# Designing a nanobody against a Flavobacteriales Rieske domain

The target is a Rieske domain-containing protein from Flavobacteriales, possibly a single domain of it.

Target sequence: MLLLRISDTEIRAFSNVCPHAGANDQWSHSNSKFTCGNHNRSFNDDCSGSGLKLICYTTMIEGNTLTVNR

Starting nanobody: QVQLQESGGGLVQAGGSLRLSCAASGGTLSDYNMAWFRQAPGKAREFAAGIFWDGTFTDYEDSVKGRFTISRDNAKNTMYLQMNSLKPEDTAVYYCAAVGKNGFVNVGPVGGYKYWGKGTQVTVSS

A model of the two together, with the target as the first chain:
Amino acid sequence: MLLLRISDTEIRAFSNVCPHAGANDQWSHSNSKFTCGNHNRSFNDDCSGSGLKLICYTTMIEGNTLTVNR
Amino acid sequence: QVQLQESGGGLVQAGGSLRLSCAASGGTLSDYNMAWFRQAPGKAREFAAGIFWDGTFTDYEDSVKGRFTISRDNAKNTMYLQMNSLKPEDTAVYYCAAVGKNGFVNVGPVGGYKYWGKGTQVTVSS
């Protein structure tokens, strides 16, 4: 599971399974995109876009607790 | 640039307990998401436990849930892994790992972490 902190009040959660070829361990992040190193495919970190996209999960931060709804 | 050093490994009988320590220098642990990984002989390095920089989120590999507890002590700049009810299958080199809180964390695979310790051996005899 990919977890990205956006701010003190926002964490985004994603499947770490690459939508293109299924790799889960070659991720990097820059310029508001996750890139899978297997074929250098990039995906938006905000669950937007057309075609292949990351699977996104809803999250909630309450006090010191993060909840991820898969 | 944080540097990590594990300690507390050793030889223990099955059913026993160990506490591993991961001391940080050159950085403050509260700036990092942290994890423990382990590597058994002839196997890939695999995730065991993870903790957010602020302790709000912890996660465990299924095989260690209920037996292992990850924690941190900000005053000592140290992360811990309490390992209870140890089994021979827990025999491995244990690594602490870190990534900056402004980055992302990949819970599970090795590729989510930038800084690594040198490892500490845990051997569980039957």
């Amino acid at each position: 599971m990919l977890l990205l902190r956006i701010s003190d009040t926002e964490i985004r959660a994603f499947s770490n399974v690459c939508p293109h070829a299924g790799a889960n361990d070659q991720w990097s992040h820059s310029n508001s995109k996750f890139t899978c190193g297997n074929h250098n495919r990039s995906f938006n970190d905000d669950c937007s876009g057309s075609g292949l996209k990351l699977i996104c999960y809803t999250t909630m931060i309450e006090g010191n607790t993060l909840t991820v709804n898969r | 640039q944080v540097q990590l050093q594990e300690s507390g490994g050793g030889l223990v009988q099955a059913g026993g307990s160990l506490r591993l320590s991961c001391a940080a220098s050159g950085g403050t642990l509260s700036d990092y998401n942290m994890a423990w990984f382990r590597q058994a002989p002839g196997k890939a390095r695999e995730f065991a436990a993870g903790i957010f920089w602020d302790g709000t989120f912890t996660d465990y590999e299924d095989s260690v849930k209920g037996r292992f507890t990850i924690s941190r002590d900000n005053a000592k700049n140290t992360m811990y892994l309490q390992m209870n009810s140890l089994k021979p299958e827990d025999t491995a080199v244990y690594y602490c790992a870190a990534v900056g809180k402004n980055g992302f964390v990949n819970v599970g695979p090795v590729g989510g972490y930038k800084y690594w310790g040198k490892g500490t051996q845990v051997t569980v005899s039957s």

The site centres on the target's N-terminal strand, L2 to R5. The binder's CDR3 runs along it and reaches target N16, N24, W27, H29 and F34, while CDR2 approaches target I11, N64 and L66. Numbering is sequential along each chain, with no antibody scheme applied. Every structure and binding outcome here is computed rather than measured.

## Trial 1: V105N

Is the V105N variant predicted to retain, exceed or fall short of the starting design's binding?

Result: It falls short. Binder V105, in CDR3, makes a backbone hydrogen bond with target L3, and the variant cannot be placed reliably. Asparagine favours extended strands less than valine does, which may undermine that pairing.

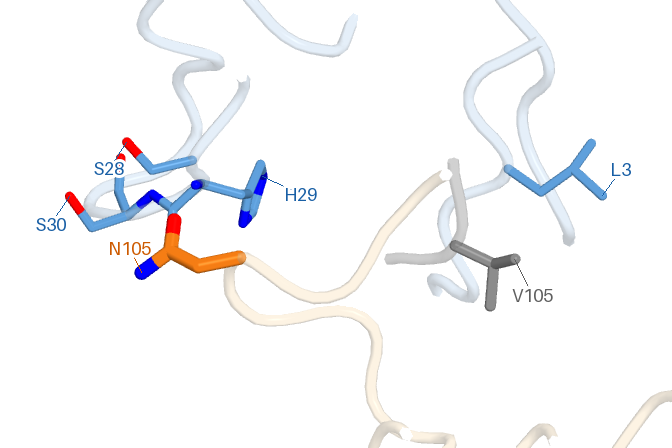
V105N overlaid on the earlier pose near target L3 and H29, with the old side chain gray, the new one orange and target residues blue. Only one of the repeated predictions is pictured each time, with dashes for its possible hydrogen bonds; the text goes by what most predictions agree on, which may be fewer bonds.

## Trial 2: D54F

Does D54F compromise recognition of the target?

Result: No, predicted recognition improves greatly, making this the best design so far. Binder D54, in CDR2, only grazes target R5, and F54 finds no lasting partner. Elsewhere, binder G103 gains a backbone hydrogen bond with target R5 and binder V105 settles against target L3, while binder F52 leaves target L3, I11 and L66. The benefit seems indirect, perhaps because removing the aspartate lets the loops reseat.

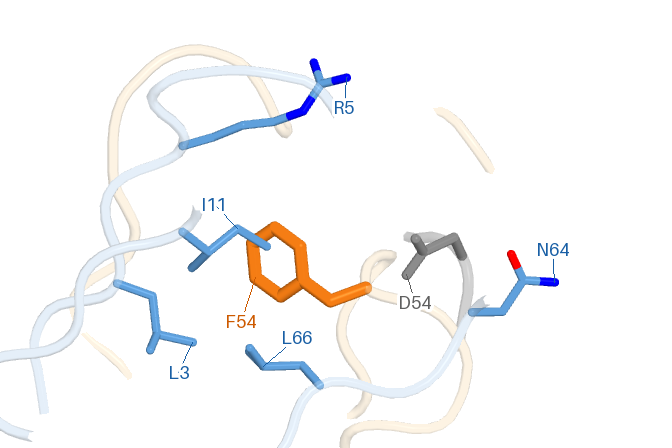
D54F near target L3, R5 and I11, with the old binder overlaid on the new pose.

## Trial 3: F104N

What verdict would you give F104N for binding the target?

Result: Very unfavourable; predicted binding drops sharply. Binder F104, in CDR3, nestles among target L2, L4, W27, S28, H29 and F34. Asparagine keeps only L4, H29 and F34, and is probably too small and polar for this largely hydrophobic pocket.

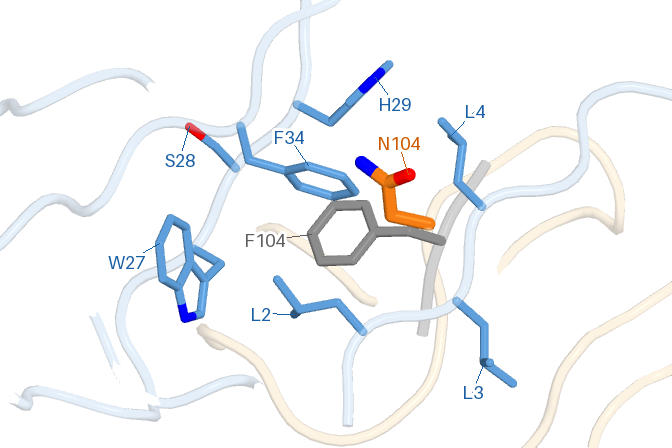
F104N among target L2, L4, W27, H29 and F34.

## Trial 4: F57W

What consequence do you predict F57W has for target engagement?

Result: Probably little change, so F57 stays. This CDR2 phenylalanine rests on target M1, L3, L66 and V68. Tryptophan holds only L3 and L66, which suggests that either ring covers enough of this hydrophobic patch.

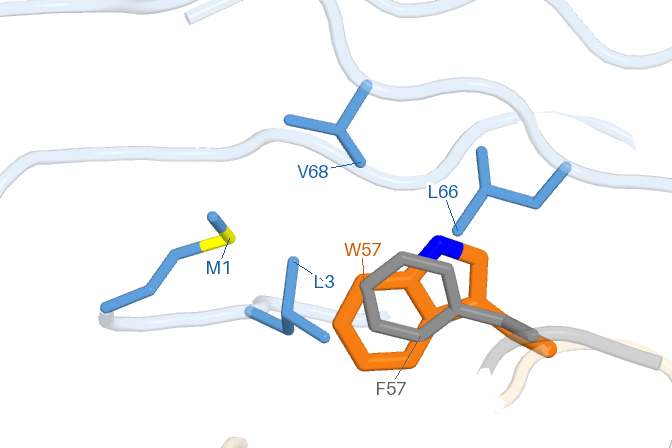
F57W beside target M1, L3, L66 and V68.

## Trial 5: F54Y

Does binding rise after F54Y?

Result: No, predicted binding stays about flat, and F54 is kept. Neither ring touches the target consistently, so the added hydroxyl apparently has little to act on.

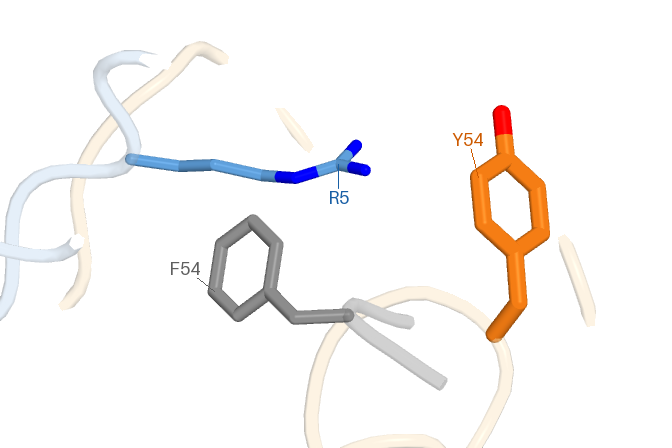
F54Y near target R5, with the old binder overlaid on the new pose.

## Trial 6: F104E

How does F104E alter the interaction between binder and target?

Result: The predicted interaction is greatly diminished. No dependable binding arrangement emerges. Burying a charge where the phenyl ring meets target L2, L4, W27 and F34 is likely to be costly.

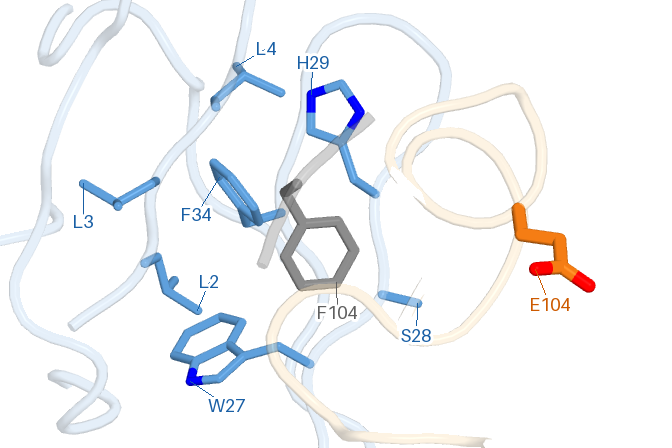
F104E overlaid on the earlier pose among target L2, L4, W27 and F34.

## Trial 7: V105P

Does the V105P variant retain, exceed or fall short of the binding of the best design so far?

Result: It is predicted to fall far short. Valine both touches target L3 and pairs with its backbone, whereas the variant's placement is uncertain. Proline lacks an amide hydrogen and bends the chain, so it probably breaks the pairing.

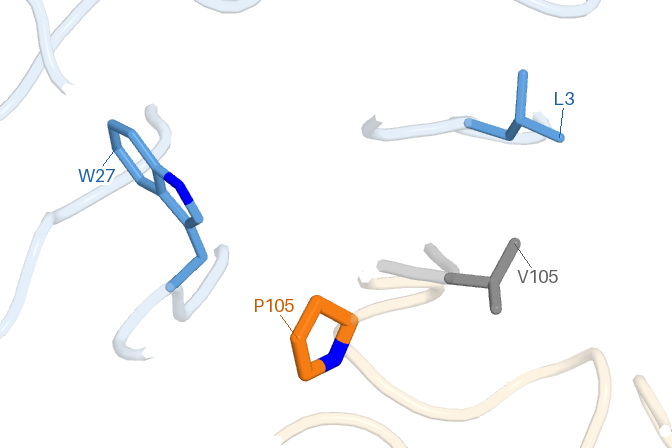
V105P overlaid on the earlier pose near target L3 and W27.

## Trial 8: F54I and N106I

Do F54I and N106I together compromise recognition?

Result: No, predicted recognition is essentially unaffected, and neither is adopted. Binder position 54 still lacks a stable contact. In CDR3, N106 touches target L2 and hydrogen-bonds to target N16 and the N24 backbone. Isoleucine trades those bonds for packing on target D25 and W27 and keeps L2, which binder F104 loses. The packing may offset the bonds, but the two substitutions cannot be separated.

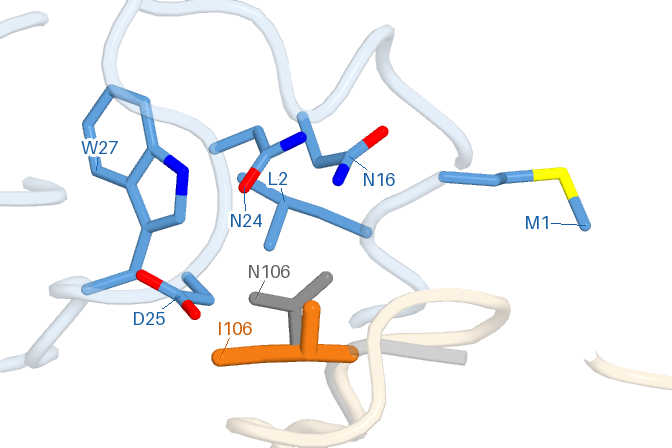
N106I among target L2, N16, N24, D25 and W27.

## Trial 9: N106V

What is your verdict on N106V for binding?

Result: Unfavourable; predicted binding goes down. Valine lies against target L2, N16 and W27 but cannot make asparagine's two hydrogen bonds. Shorter than isoleucine, it also misses target D25, so it may recover too little through packing.

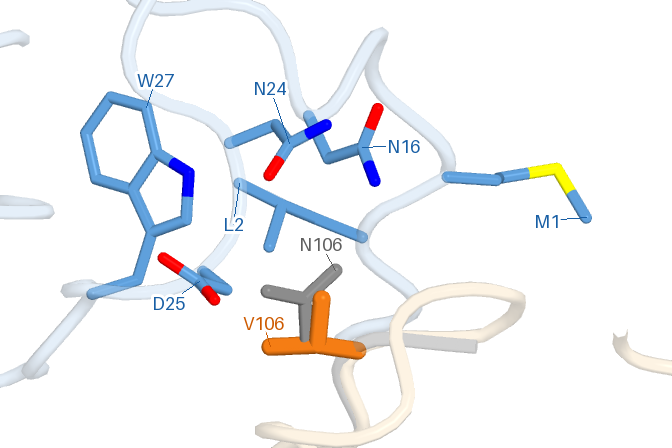
N106V among target L2, N16, N24 and W27.

## Trial 10: F104S

What do you expect F104S to do to target engagement?

Result: Probably much weaker engagement. The variant has no well-defined position on the target. Serine would leave the pocket by target L4, W27 and F34 mostly empty. Like asparagine and glutamate, it points to a need for hydrophobic bulk here.

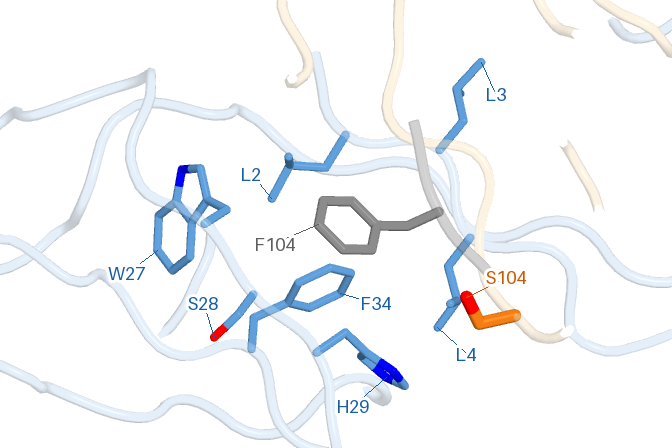
F104S overlaid on the earlier pose among target L2, L4, W27 and F34.

## Trial 11: G103N and V107T

Does binding rise after G103N and V107T?

Result: Yes, predicted binding rises, and both CDR3 substitutions join D54F in the best design so far. Binder N103 keeps glycine's backbone bond with target R5, adding contact with target L4 and a hydrogen bond to target H29. Binder T107 keeps valine's backbone bond with target M1 and its contact with L3, exchanging packing on M1 for another hydrogen bond to that residue's backbone. Binder F52 also regains target L3. The new polar bonds plausibly help, though neither substitution can be credited alone.

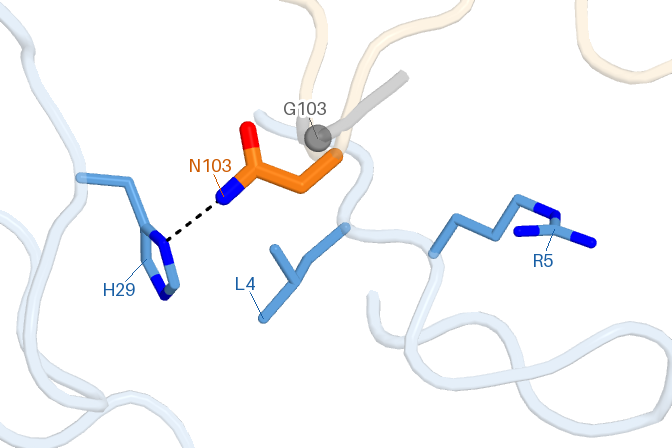
G103N beside target L4, R5 and H29.

## Trial 12: N106Y and P109S

How do N106Y and P109S alter the interaction?

Result: It is predicted to be greatly diminished. Binder N106 normally bonds to target N16 and N24, and P109, also in CDR3, leans on target N24 and D25. The variant yields no trustworthy complex. Tyrosine may crowd the site or serine may loosen the loop, and either could be responsible.

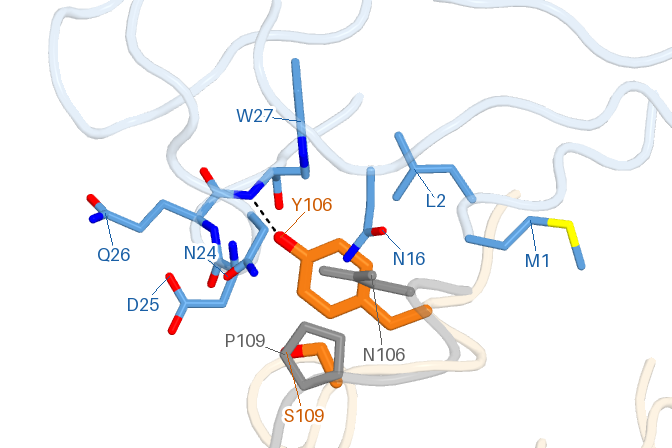
N106Y and P109S near target N16, N24, D25 and W27.

## Trial 13: V105I

Does the V105I variant retain, exceed or fall short of the binding of the best design so far?

Result: It is predicted to retain it, and V105 stays. Isoleucine preserves both the backbone bond and the packing with target L3. Both side chains are hydrophobic and β-branched, which probably suits a strand better than asparagine or proline.

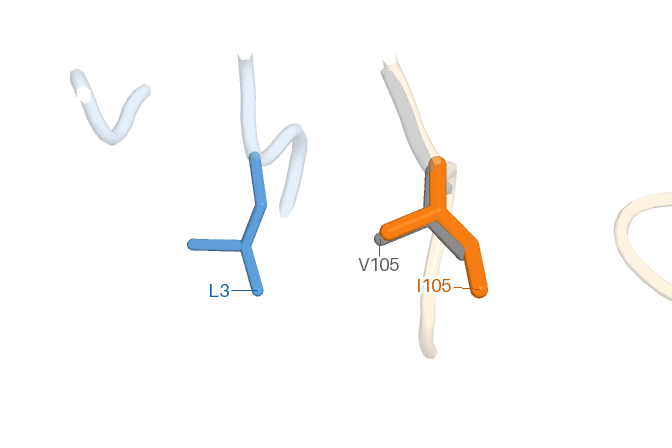
V105I beside target L3.

## Trial 14: F52N

Does F52N compromise recognition of the target?

Result: Yes, predicted recognition is severely compromised. Binder F52, in CDR2, presses on target L3, while asparagine merely brushes L3 and L66. Binder T107 also loses target L3, though its backbone gains a hydrogen bond to target N16. The ring probably both covers the leucine and supports the neighbouring loop.

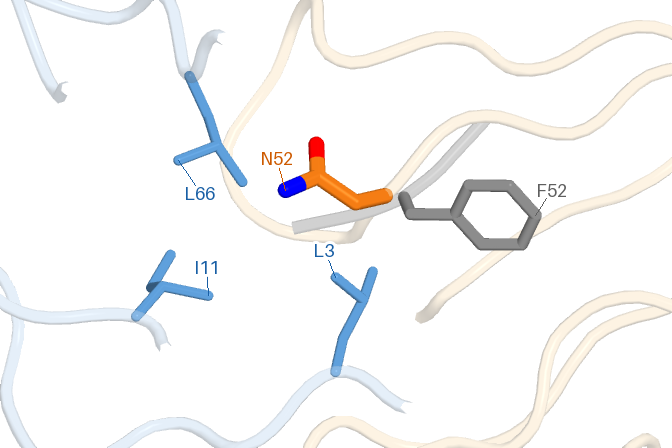
F52N near target L3, I11 and L66.

## Trial 15: V105F and N106I

What verdict would you give V105F with N106I?

Result: Very unfavourable; predicted binding falls steeply. Binder F105 keeps valine's contacts with target L3. Binder I106 touches target L2 and W27 but lacks the bonds to N16 and N24, and binder W53 loses target I11. Since N106I appeared in a neutral pair earlier, the bulky F105 is a suspect, but the background differs and the contacts do not settle the cause.

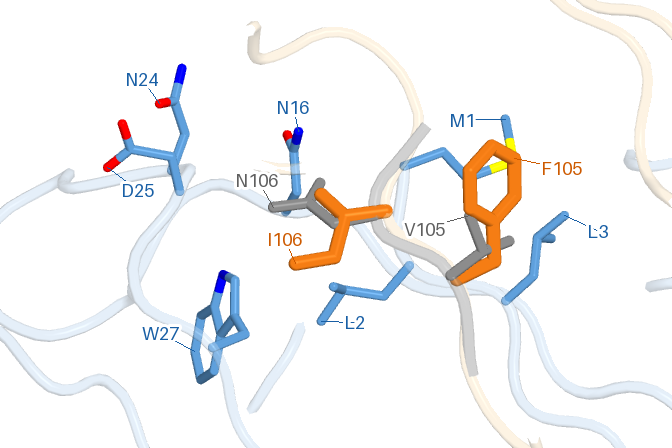
V105F and N106I near target L2, L3, N16, N24 and W27.

## Trial 16: G55V

What consequence do you predict G55V has for target engagement?

Result: Probably stronger engagement, and G55V is carried forward. Binder G55, in CDR2, makes no persistent contact, whereas valine tucks against target I11, I61, N64 and L66. Binder T56 gains a backbone bond with target L66, and binder W53 and N103 gain packing on target L4 and H29 respectively, although binder F57 leaves target L3. Valine seems to fill a hydrophobic gap and steady the loop.

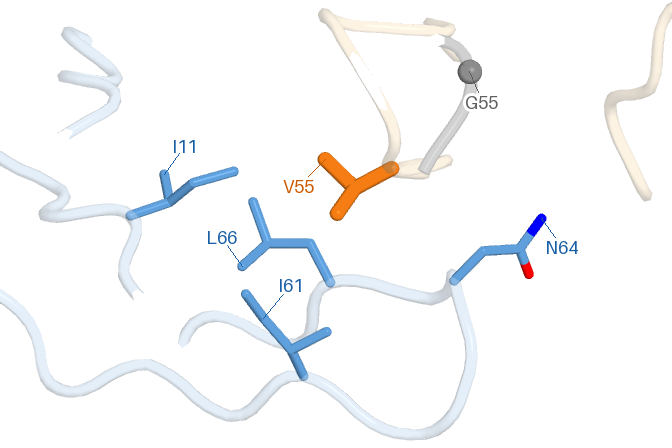
G55V among target I11, I61, N64 and L66, with the old binder overlaid on the new pose.

## The final design

The best design overall carries D54F, G55V, G103N and V107T. It has a confidently modelled interface and is predicted to bind far better than the start.

Final sequence: QVQLQESGGGLVQAGGSLRLSCAASGGTLSDYNMAWFRQAPGKAREFAAGIFWFVTFTDYEDSVKGRFTISRDNAKNTMYLQMNSLKPEDTAVYYCAAVGKNNFVNTGPVGGYKYWGKGTQVTVSS

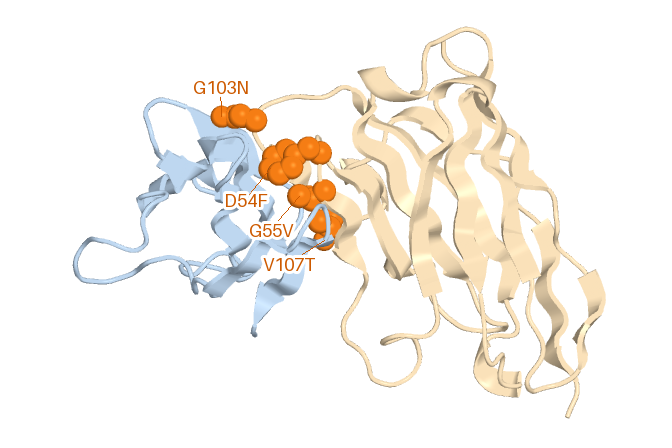
The whole final complex, with the target pale blue, the binder pale orange and the side chains that differ from the start as orange spheres.

## What this target wants

The predictions favour a CDR3 whose positions 103, 105 and 107 pair with the backbone of target R5, L3 and M1. Binder F104 fills the pocket beside target W27 and F34, and position 105 suits valine or isoleucine. Around this core they favour hydrogen-bonding side chains: N103 and T107, tested only together, and N106.

In CDR2, they favour phenylalanine at 52 over target L3, valine at 55 against target I11, I61 and L66, and phenylalanine or tryptophan at 57. Position 54 does better with an aromatic ring than with aspartate, and in the final model F54 reaches target D8, I11 and I61.

The predictions argue against polar or charged replacements at binder 104, asparagine at 52, asparagine or proline at 105, valine at 106, and the pairs N106Y with P109S and V105F with N106I.